Biochemist: The target is a DUF1801 domain-containing protein from an Actinomycetes bacterium, possibly just one domain of it: MTKAEVTAHLKKFDQPQRAALEEVRKTISAALPGCKEVIKYGIPTFMLNGEAVIGLDGFSKHNSVFPYSGSFNSRMKDELATYAKTKGSIHFDRDKPMPKGLLRKIVKERLRQMQEV

The starting design is a 91-residue minibinder: MSLREAEERLERTGVLIMKILRNLPQSEDDDDQIVDIEAIYRAAKPDGGLRAFLKRKGPLTKKEVEDALLDFLIMAHIAQKAVRRERERLQ

Modelled complex:
């Protein structure tokens, strides 16, 4: 599973959705130096040190970030207040990327969570 | 079943869960929509854990199904990690 497989997966989406997903992908990648991008469970997933940090995918009416945790979203309740979410996902606009500042906070907080026992 | 086979089966379980999630109603107005559990069963032919969930009593909203399926994905992911670590330890 490689970065090329993630690129191929994202090519299934039409514009402007593909551009929104690619922008989020770029921002997460930059926030995770040394990460590997794979397809895991059929989802683009950012791996660090053999661990799944965050997944990213598109759907017909929205996109989602997947923190691979049922408890992550409550750690960022205030920052995610305006985003539609489930326990295990954060939805964002189909055609617009999440703000870069928010994405960096999500990645940082997920890494902090993973360092806890 | 070998640890490699178990790891691969858990990967396929996760793929199936995500396929079902992609086929749920996607409109923001659909969060309270009741999901057709019988259609999911027919399409997915779920394994033991997912089958038990889908036989749950009562109608489920789209949000409830989405939450539960993501819980299943996370559990499958944790199990797959454990299987992989054990396989690597025994190599």
């Amino acid at each position: 599973m490689t970065k090329a497989e993630v690129t191929a997966h994202l090519k299934k989406f039409d514009q402007p959705q593909r551009a929104a997903l690619e922008e989020v992908r770029k921002t997460i990648s930059a926030a995770l130096p040394g990460c590997k991008e794979v397809i895991k469970y059929g989802i683009p997933t950012f791996m660090l040190n053999g661990e799944a940090v965050i997944g990213l995918d598109g759907f017909s009416k929205h996109n989602s970030v997947f923190p691979y945790s049922g408890s992550f979203n409550s750690r960022m309740k205030d920052e995610l207040a305006t985003y539609a979410k489930t326990k295990g996902s954060i939805h964002f606009d189909r055609d617009k990327p999440m703000p870069k500042g928010l994405l960096r906070k999500i990645v940082k907080e997920r890494l902090r969570q993973m360092q806890e026992v | 079943m070998s640890l490699r086979e178990a790891e691969e089966r858990l990967e396929r379980t996760g793929v199936l869960i995500m396929k079902i999630l992609r086929n749920l109603p996607q409109s923001e107005d659909d969060d309270d929509q009741i999901v057709d559990i019988e259609a999911i069963y027919r399409a997915a032919k779920p394994d033991g854990g997912l089958r038990a969930f889908l036989k749950r009593k009562g109608p489920l909203t789209k949000k409830e199904v989405e939450d539960a399926l993501l819980d299943f994905l996370i559990m499958a992911h944790i199990a797959q990690k454990a299987v992989r670590r054990e396989r690597e330890r025994l190599q």

How does it sit?

Structural biologist: The structures and every shift in binding are computed predictions, with no measurement to confirm them. The binder's helices 1 and 4 gather around target Tyr41. Helix 1 also covers target Ile43 and Phe66, while helix 4 stretches from the target's Lys85 to Gly88 loop across to its Lys40 and Glu51.

Biochemist: Binder Glu66, in helix 4, rests on target Thr86 and hydrogen-bonds to His91. Would you keep the Glu66Gly mutant or drop it?

Structural biologist: Drop it; predicted binding suffers. Glycine makes no lasting contact, and binder Met18 and Gln26 lose some packing, though binder Arg84 gains a salt bridge to target Glu51. Glycine may also loosen the helix.

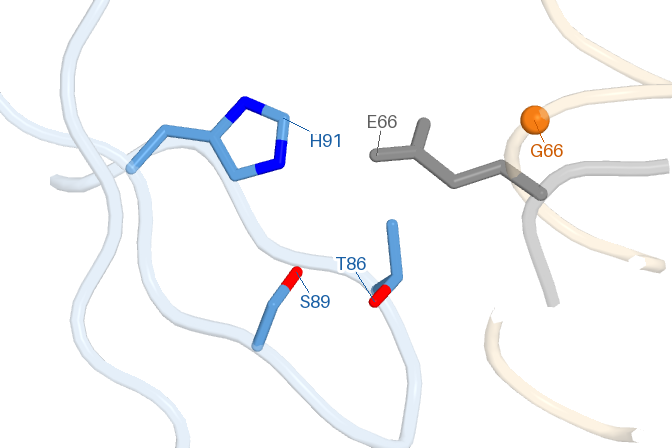
Glu66Gly near target Thr86 and His91, with the old side chain gray, the new one orange and target residues blue. Here and below, any dashes link polar atoms that lie close in one sampled model; the text counts only contacts that most of the models share.

Biochemist: Binder His77, in helix 4, lies against target Lys40, Tyr41 and Tyr68, hydrogen-bonding to Tyr41. Could His77Trp weaken the interaction?

Structural biologist: Yes, it is predicted to. Tryptophan additionally reaches target Met47, Glu51 and Ala52, but the hydrogen bond to Tyr41 now comes from its backbone. Histidine's polar fit may matter more than extra surface.

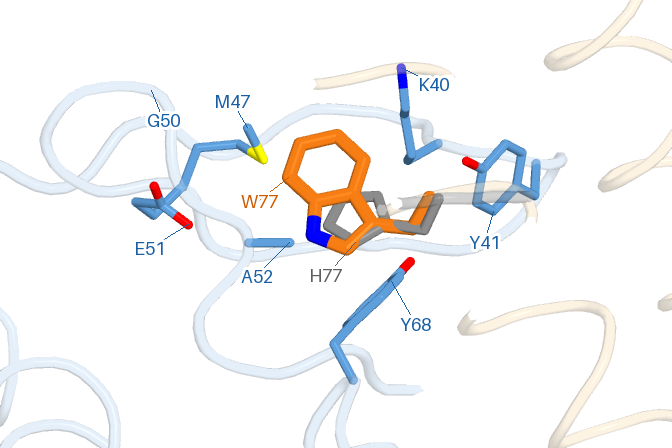
His77Trp among target Lys40, Tyr41, Met47, Glu51 and Tyr68.

Biochemist: Binder Arg22, in helix 1, forms a salt bridge with target Asp57 and leans on Phe59. Is Arg22Thr better, worse or equivalent?

Structural biologist: A worse binder, as modelled. Threonine only grazes target Phe59, and presumably lacks both the reach and the charge to pair with Asp57.

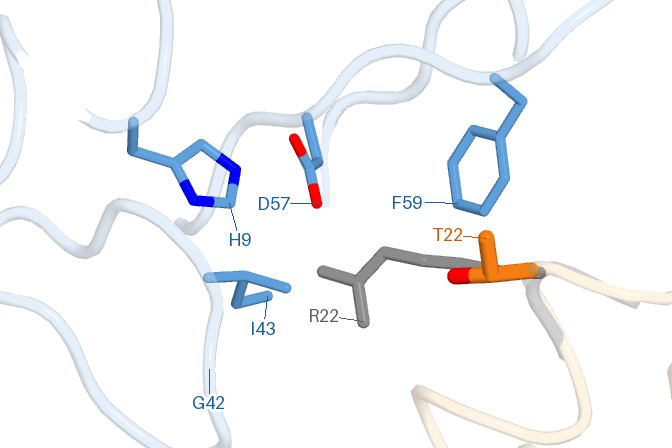
Arg22Thr near target Asp57 and Phe59.

Biochemist: Binder Gly14, in helix 1, just brushes target Tyr41. Explain what Gly14Val does to binding.

Structural biologist: It severely impairs predicted binding, and the binder can't be placed reliably. A branched side chain probably crowds the spot where the helix passes target Tyr41.

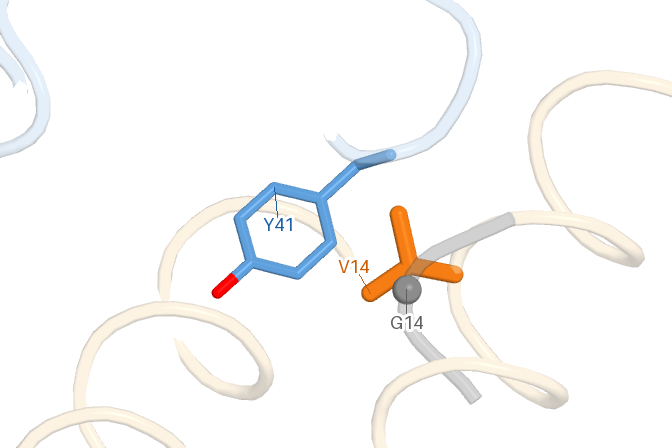
Gly14Val beside target Tyr41.

Biochemist: At that same glycine, does Gly14Tyr retain less affinity than the best design so far?

Structural biologist: Yes, far less is predicted. With no trustworthy bound arrangement, I can only infer that the ring has no room.

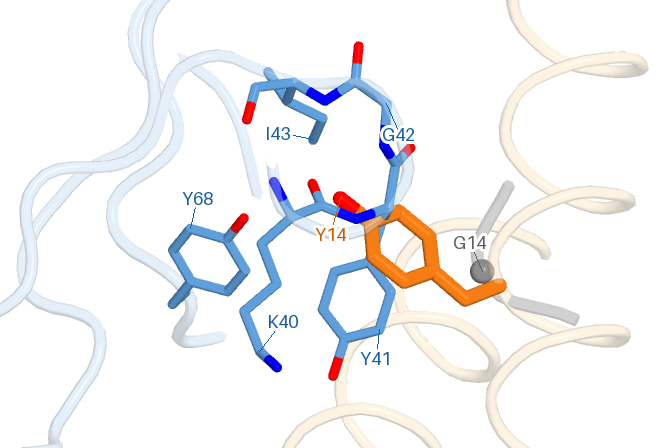
Gly14Tyr laid onto the earlier design's pose, near target Lys40, Tyr41, Ile43 and Tyr68.

Biochemist: Binder Glu11, in helix 1, pairs with target Lys40, touches Tyr41 and hydrogen-bonds to its backbone. Keep Glu11Asn or drop it?

Structural biologist: Drop it; computed binding weakens. Asparagine hardly reaches target Tyr41, which gains contact with binder Met18 but loses its hydrogen bond to binder Gln80. The shorter, neutral side chain gives up the salt bridge, a likely cost.

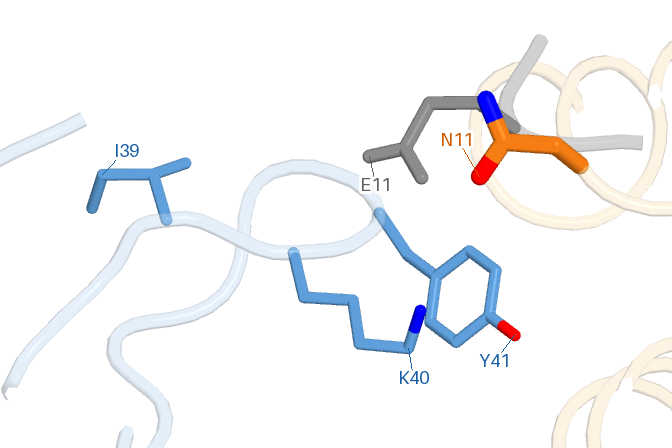
Glu11Asn near target Ile39, Lys40 and Tyr41.

Biochemist: Binder Ser27, in a loop, grazes target Lys61. Could Ser27Thr weaken the interaction?

Structural biologist: Unlikely; it is expected to stay similar. Threonine touches Lys61 just as lightly, so its methyl group seems to add little. Binder Met18 picks up contact with target Tyr41, but the starting design stays.

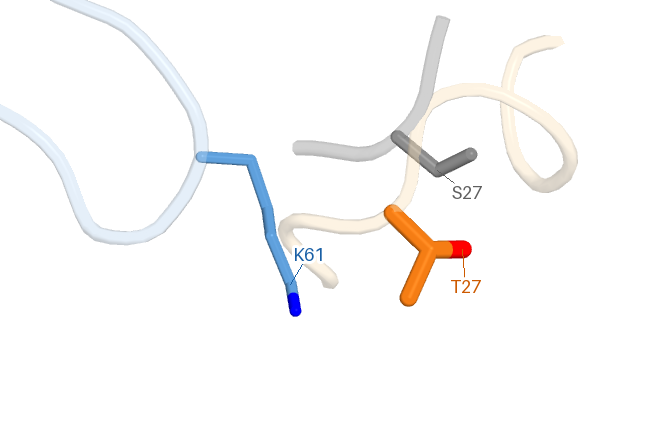
Ser27Thr beside target Lys61.

Biochemist: Binder Arg84, in helix 4, hydrogen-bonds to the backbone of target Gly50 and sits near the similarly charged Lys40. How do you rate Arg84Lys?

Structural biologist: About equivalent in the predictions, so arginine stays. Lysine only skims target Gly50, and losing the hydrogen bond may offset relief from the repulsion with Lys40.

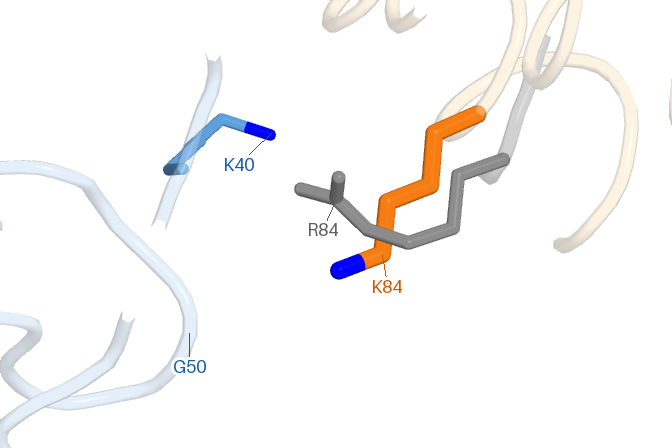
Arg84Lys near target Lys40 and Gly50.

Biochemist: Binder Met18, in helix 1, lies on target Ile43 and Phe66. What does Met18Phe do to binding?

Structural biologist: It enhances predicted binding and is carried forward. Phenylalanine keeps both contacts and adds target Tyr41. A broad, rigid ring probably fills this hydrophobic, aromatic patch better than flexible methionine does.

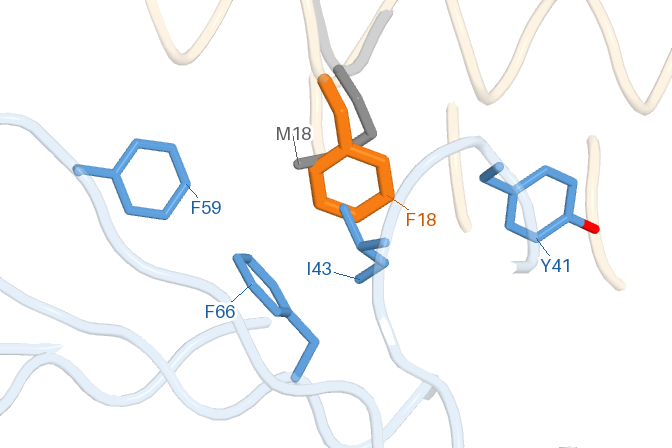
Met18Phe among target Tyr41, Ile43, Phe59 and Phe66.

Biochemist: Binder Leu70, in helix 4, touches target Phe66, Thr86 and Gly88. Does Leu70Asp retain less affinity than the best design so far?

Structural biologist: No, it is predicted to hold more, and the change joins Met18Phe. Aspartate hydrogen-bonds to target Thr86 and the backbone of Lys87 and Gly88, while binder Asp71 settles against Lys87. The loop's backbone NH groups likely cradle the carboxylate, which leucine's hydrocarbon can't take advantage of.

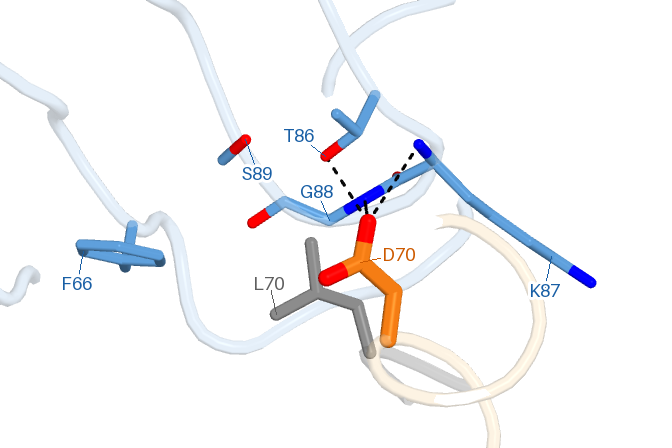
Leu70Asp near target Phe66, Thr86, Lys87 and Gly88.

Biochemist: Binder Gln80, in helix 4, hydrogen-bonds to target Lys40 and Tyr41 and rests on that tyrosine. Would you keep Gln80Glu?

Structural biologist: Drop it; modelled binding suffers. Glutamate forms a salt bridge with target Lys40 but lets go of Tyr41, and binder Gln26 loses its hydrogen bond to target His62. An amide, able to both donate and accept, seems the better match.

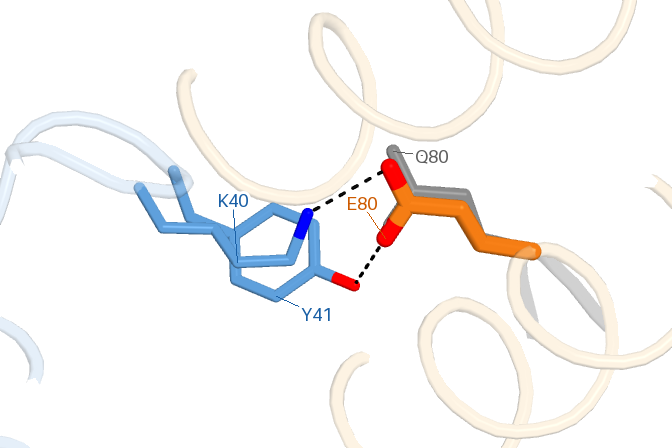
Gln80Glu beside target Lys40 and Tyr41.

Biochemist: Binder Leu21, in helix 1, lightly touches target Phe59. Could Leu21Glu weaken the interaction?

Structural biologist: Unlikely; predicted binding is about the same, so leucine stays. Glutamate only brushes target Phe59 and Phe66, suggesting a tolerant position at the rim.

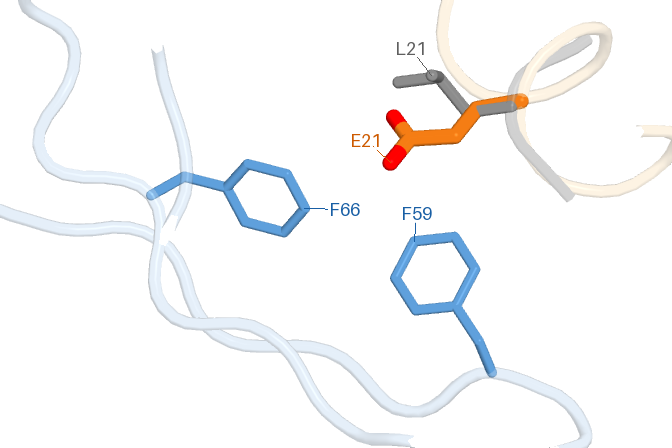
Leu21Glu near target Phe59 and Phe66.

Biochemist: Back to binder Gly14, skimming target Tyr41. Is Gly14Lys better, worse or equivalent?

Structural biologist: A far worse binder by prediction, with no dependable placement on the target. Even a flexible side chain appears too large here.

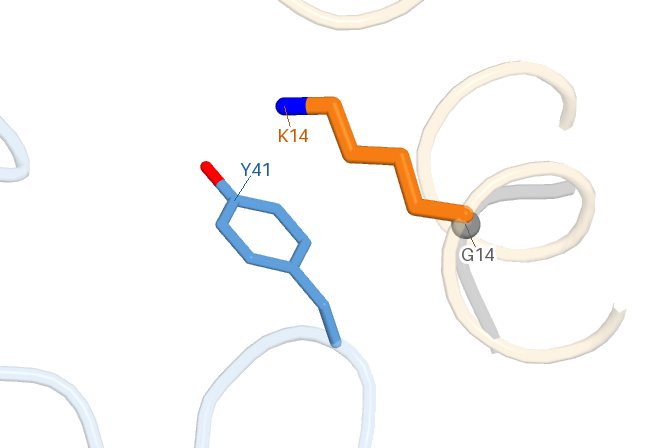
Gly14Lys beside target Tyr41.

Biochemist: Binder Phe18 now covers target Tyr41, Ile43 and Phe66. Explain what the reversal, Phe18Met, does.

Structural biologist: It impairs computed binding. Methionine touches target Ile43, Phe59 and Phe66 but misses Tyr41. Binder Arg22 gains a hydrogen bond to target Gly42, while binder Asp70 loses those to the target loop's backbone. The ring may help seat both helices.

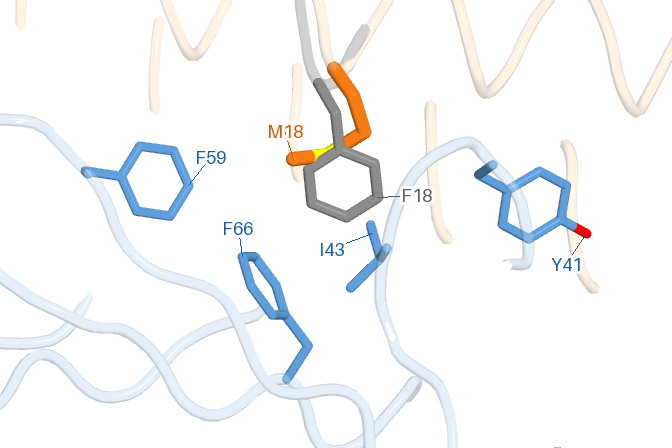
Phe18Met among target Tyr41, Ile43, Phe59 and Phe66.

Biochemist: On that same patch, does Phe18Ala retain less affinity than the best design so far?

Structural biologist: Yes, much less is expected. Alanine reaches only target Ile43, probably leaving a hollow. Binder Asp70 again loses its bonds to the loop backbone, and binder Gln26 its bond to target His62.

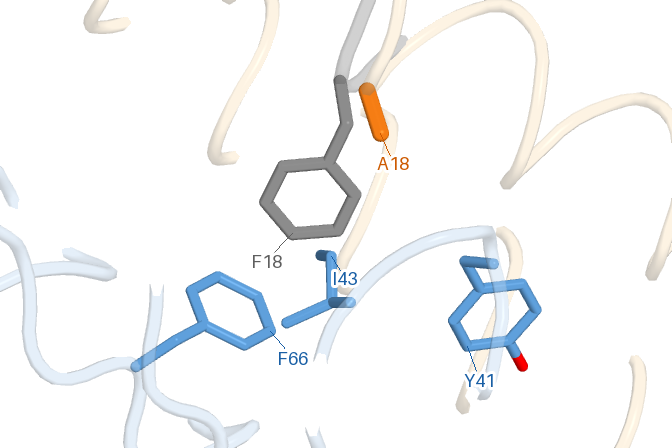
Phe18Ala near target Tyr41, Ile43 and Phe66.

Biochemist: Binder Glu11 still holds target Lys40 and Tyr41. Would you keep or drop the Glu11Arg mutant?

Structural biologist: Drop it; predicted binding falls sharply. Arginine lies against target Tyr41 but makes neither the salt bridge nor the backbone hydrogen bond. Together with the asparagine mutant, this suggests target Lys40 favors a negative partner here and repels a positive one.

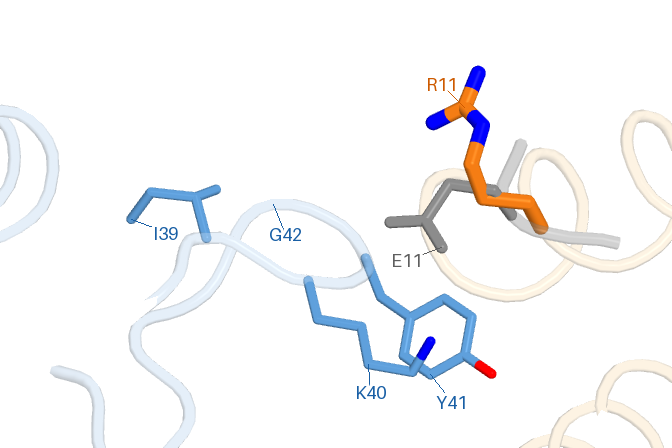
Glu11Arg near target Ile39, Lys40, Tyr41 and Gly42.

Biochemist: Could Gly14Ile, at the binder glycine that grazes target Tyr41, weaken the interaction?

Structural biologist: Yes, greatly, according to the prediction. Isoleucine does contact target Tyr41, but binder Glu11 loses its salt bridge and hydrogen bond, and binder Leu73 comes off that tyrosine. Added bulk seems to wedge the interface apart, which fits every replacement here.

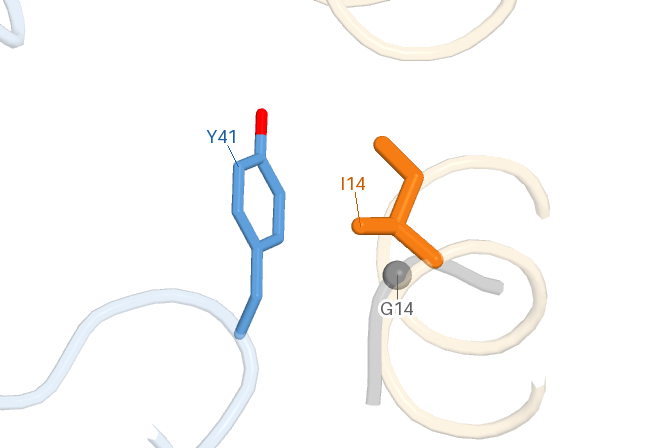
Gly14Ile beside target Tyr41.

Biochemist: Return to binder Phe18, on target Tyr41, Ile43 and Phe66. How do you rate Phe18Val?

Structural biologist: A worse binder, as computed. Valine touches only target Ile43, and binder Asp70 loses its bond to the backbone of target Lys87. Valine is hydrophobic but apparently too short to span the patch.

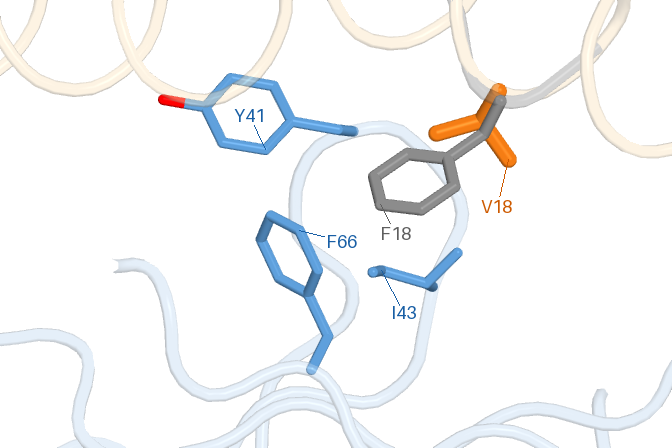
Phe18Val near target Tyr41, Ile43 and Phe66.

Biochemist: Binder Arg4, in helix 1, has no lasting contact with the target. What does Arg4Glu do?

Structural biologist: It impairs predicted binding. Glutamate doesn't engage the target either, so the contacts don't explain this result.

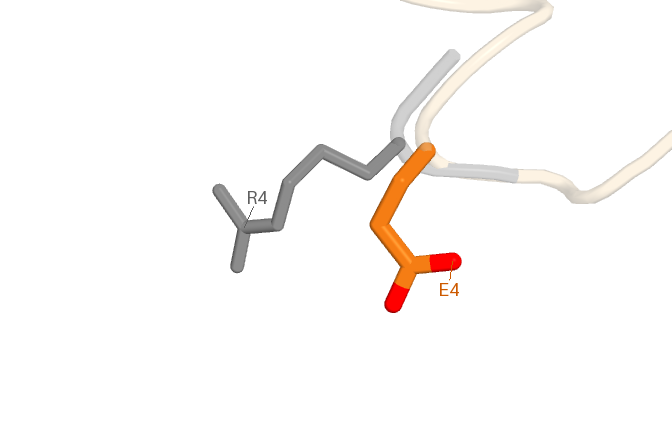
Arg4Glu, with no target residue near enough to draw.

Biochemist: Which design is best overall?

Structural biologist: Met18Phe + Leu70Asp, which is predicted to bind far better than the start and has a confidently modelled interface: MSLREAEERLERTGVLIFKILRNLPQSEDDDDQIVDIEAIYRAAKPDGGLRAFLKRKGPLTKKEVEDALDDFLIMAHIAQKAVRRERERLQ

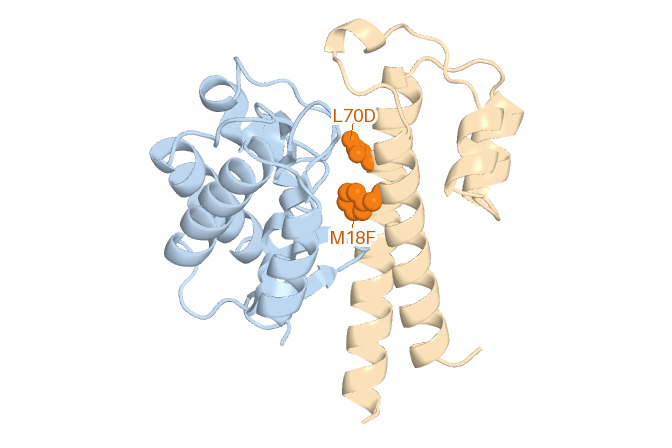
The whole final complex, with the target pale blue, the binder pale orange and the Met18Phe + Leu70Asp side chains as orange spheres.

Biochemist: So what does this target want from a binder?

Structural biologist: The predictions favor a close fit around target Tyr41. On the binder, that means glycine at 14, phenylalanine at 18 reaching across to target Ile43 and Phe66, and histidine at 77 and glutamine at 80 for hydrogen bonds. They also favor matched polar partners: binder Glu11 for target Lys40, binder Arg22 for target Asp57, and binder Asp70 for the target's Thr86 to Gly88 loop, with binder Glu66 alongside.

Binder positions 21, 27 and 84 tolerate the changes tried. The predictions argue against bulk at 14 or 77, smaller side chains at 18, an acid at 80, and losing the original charge at 4, 11, 22 or 66.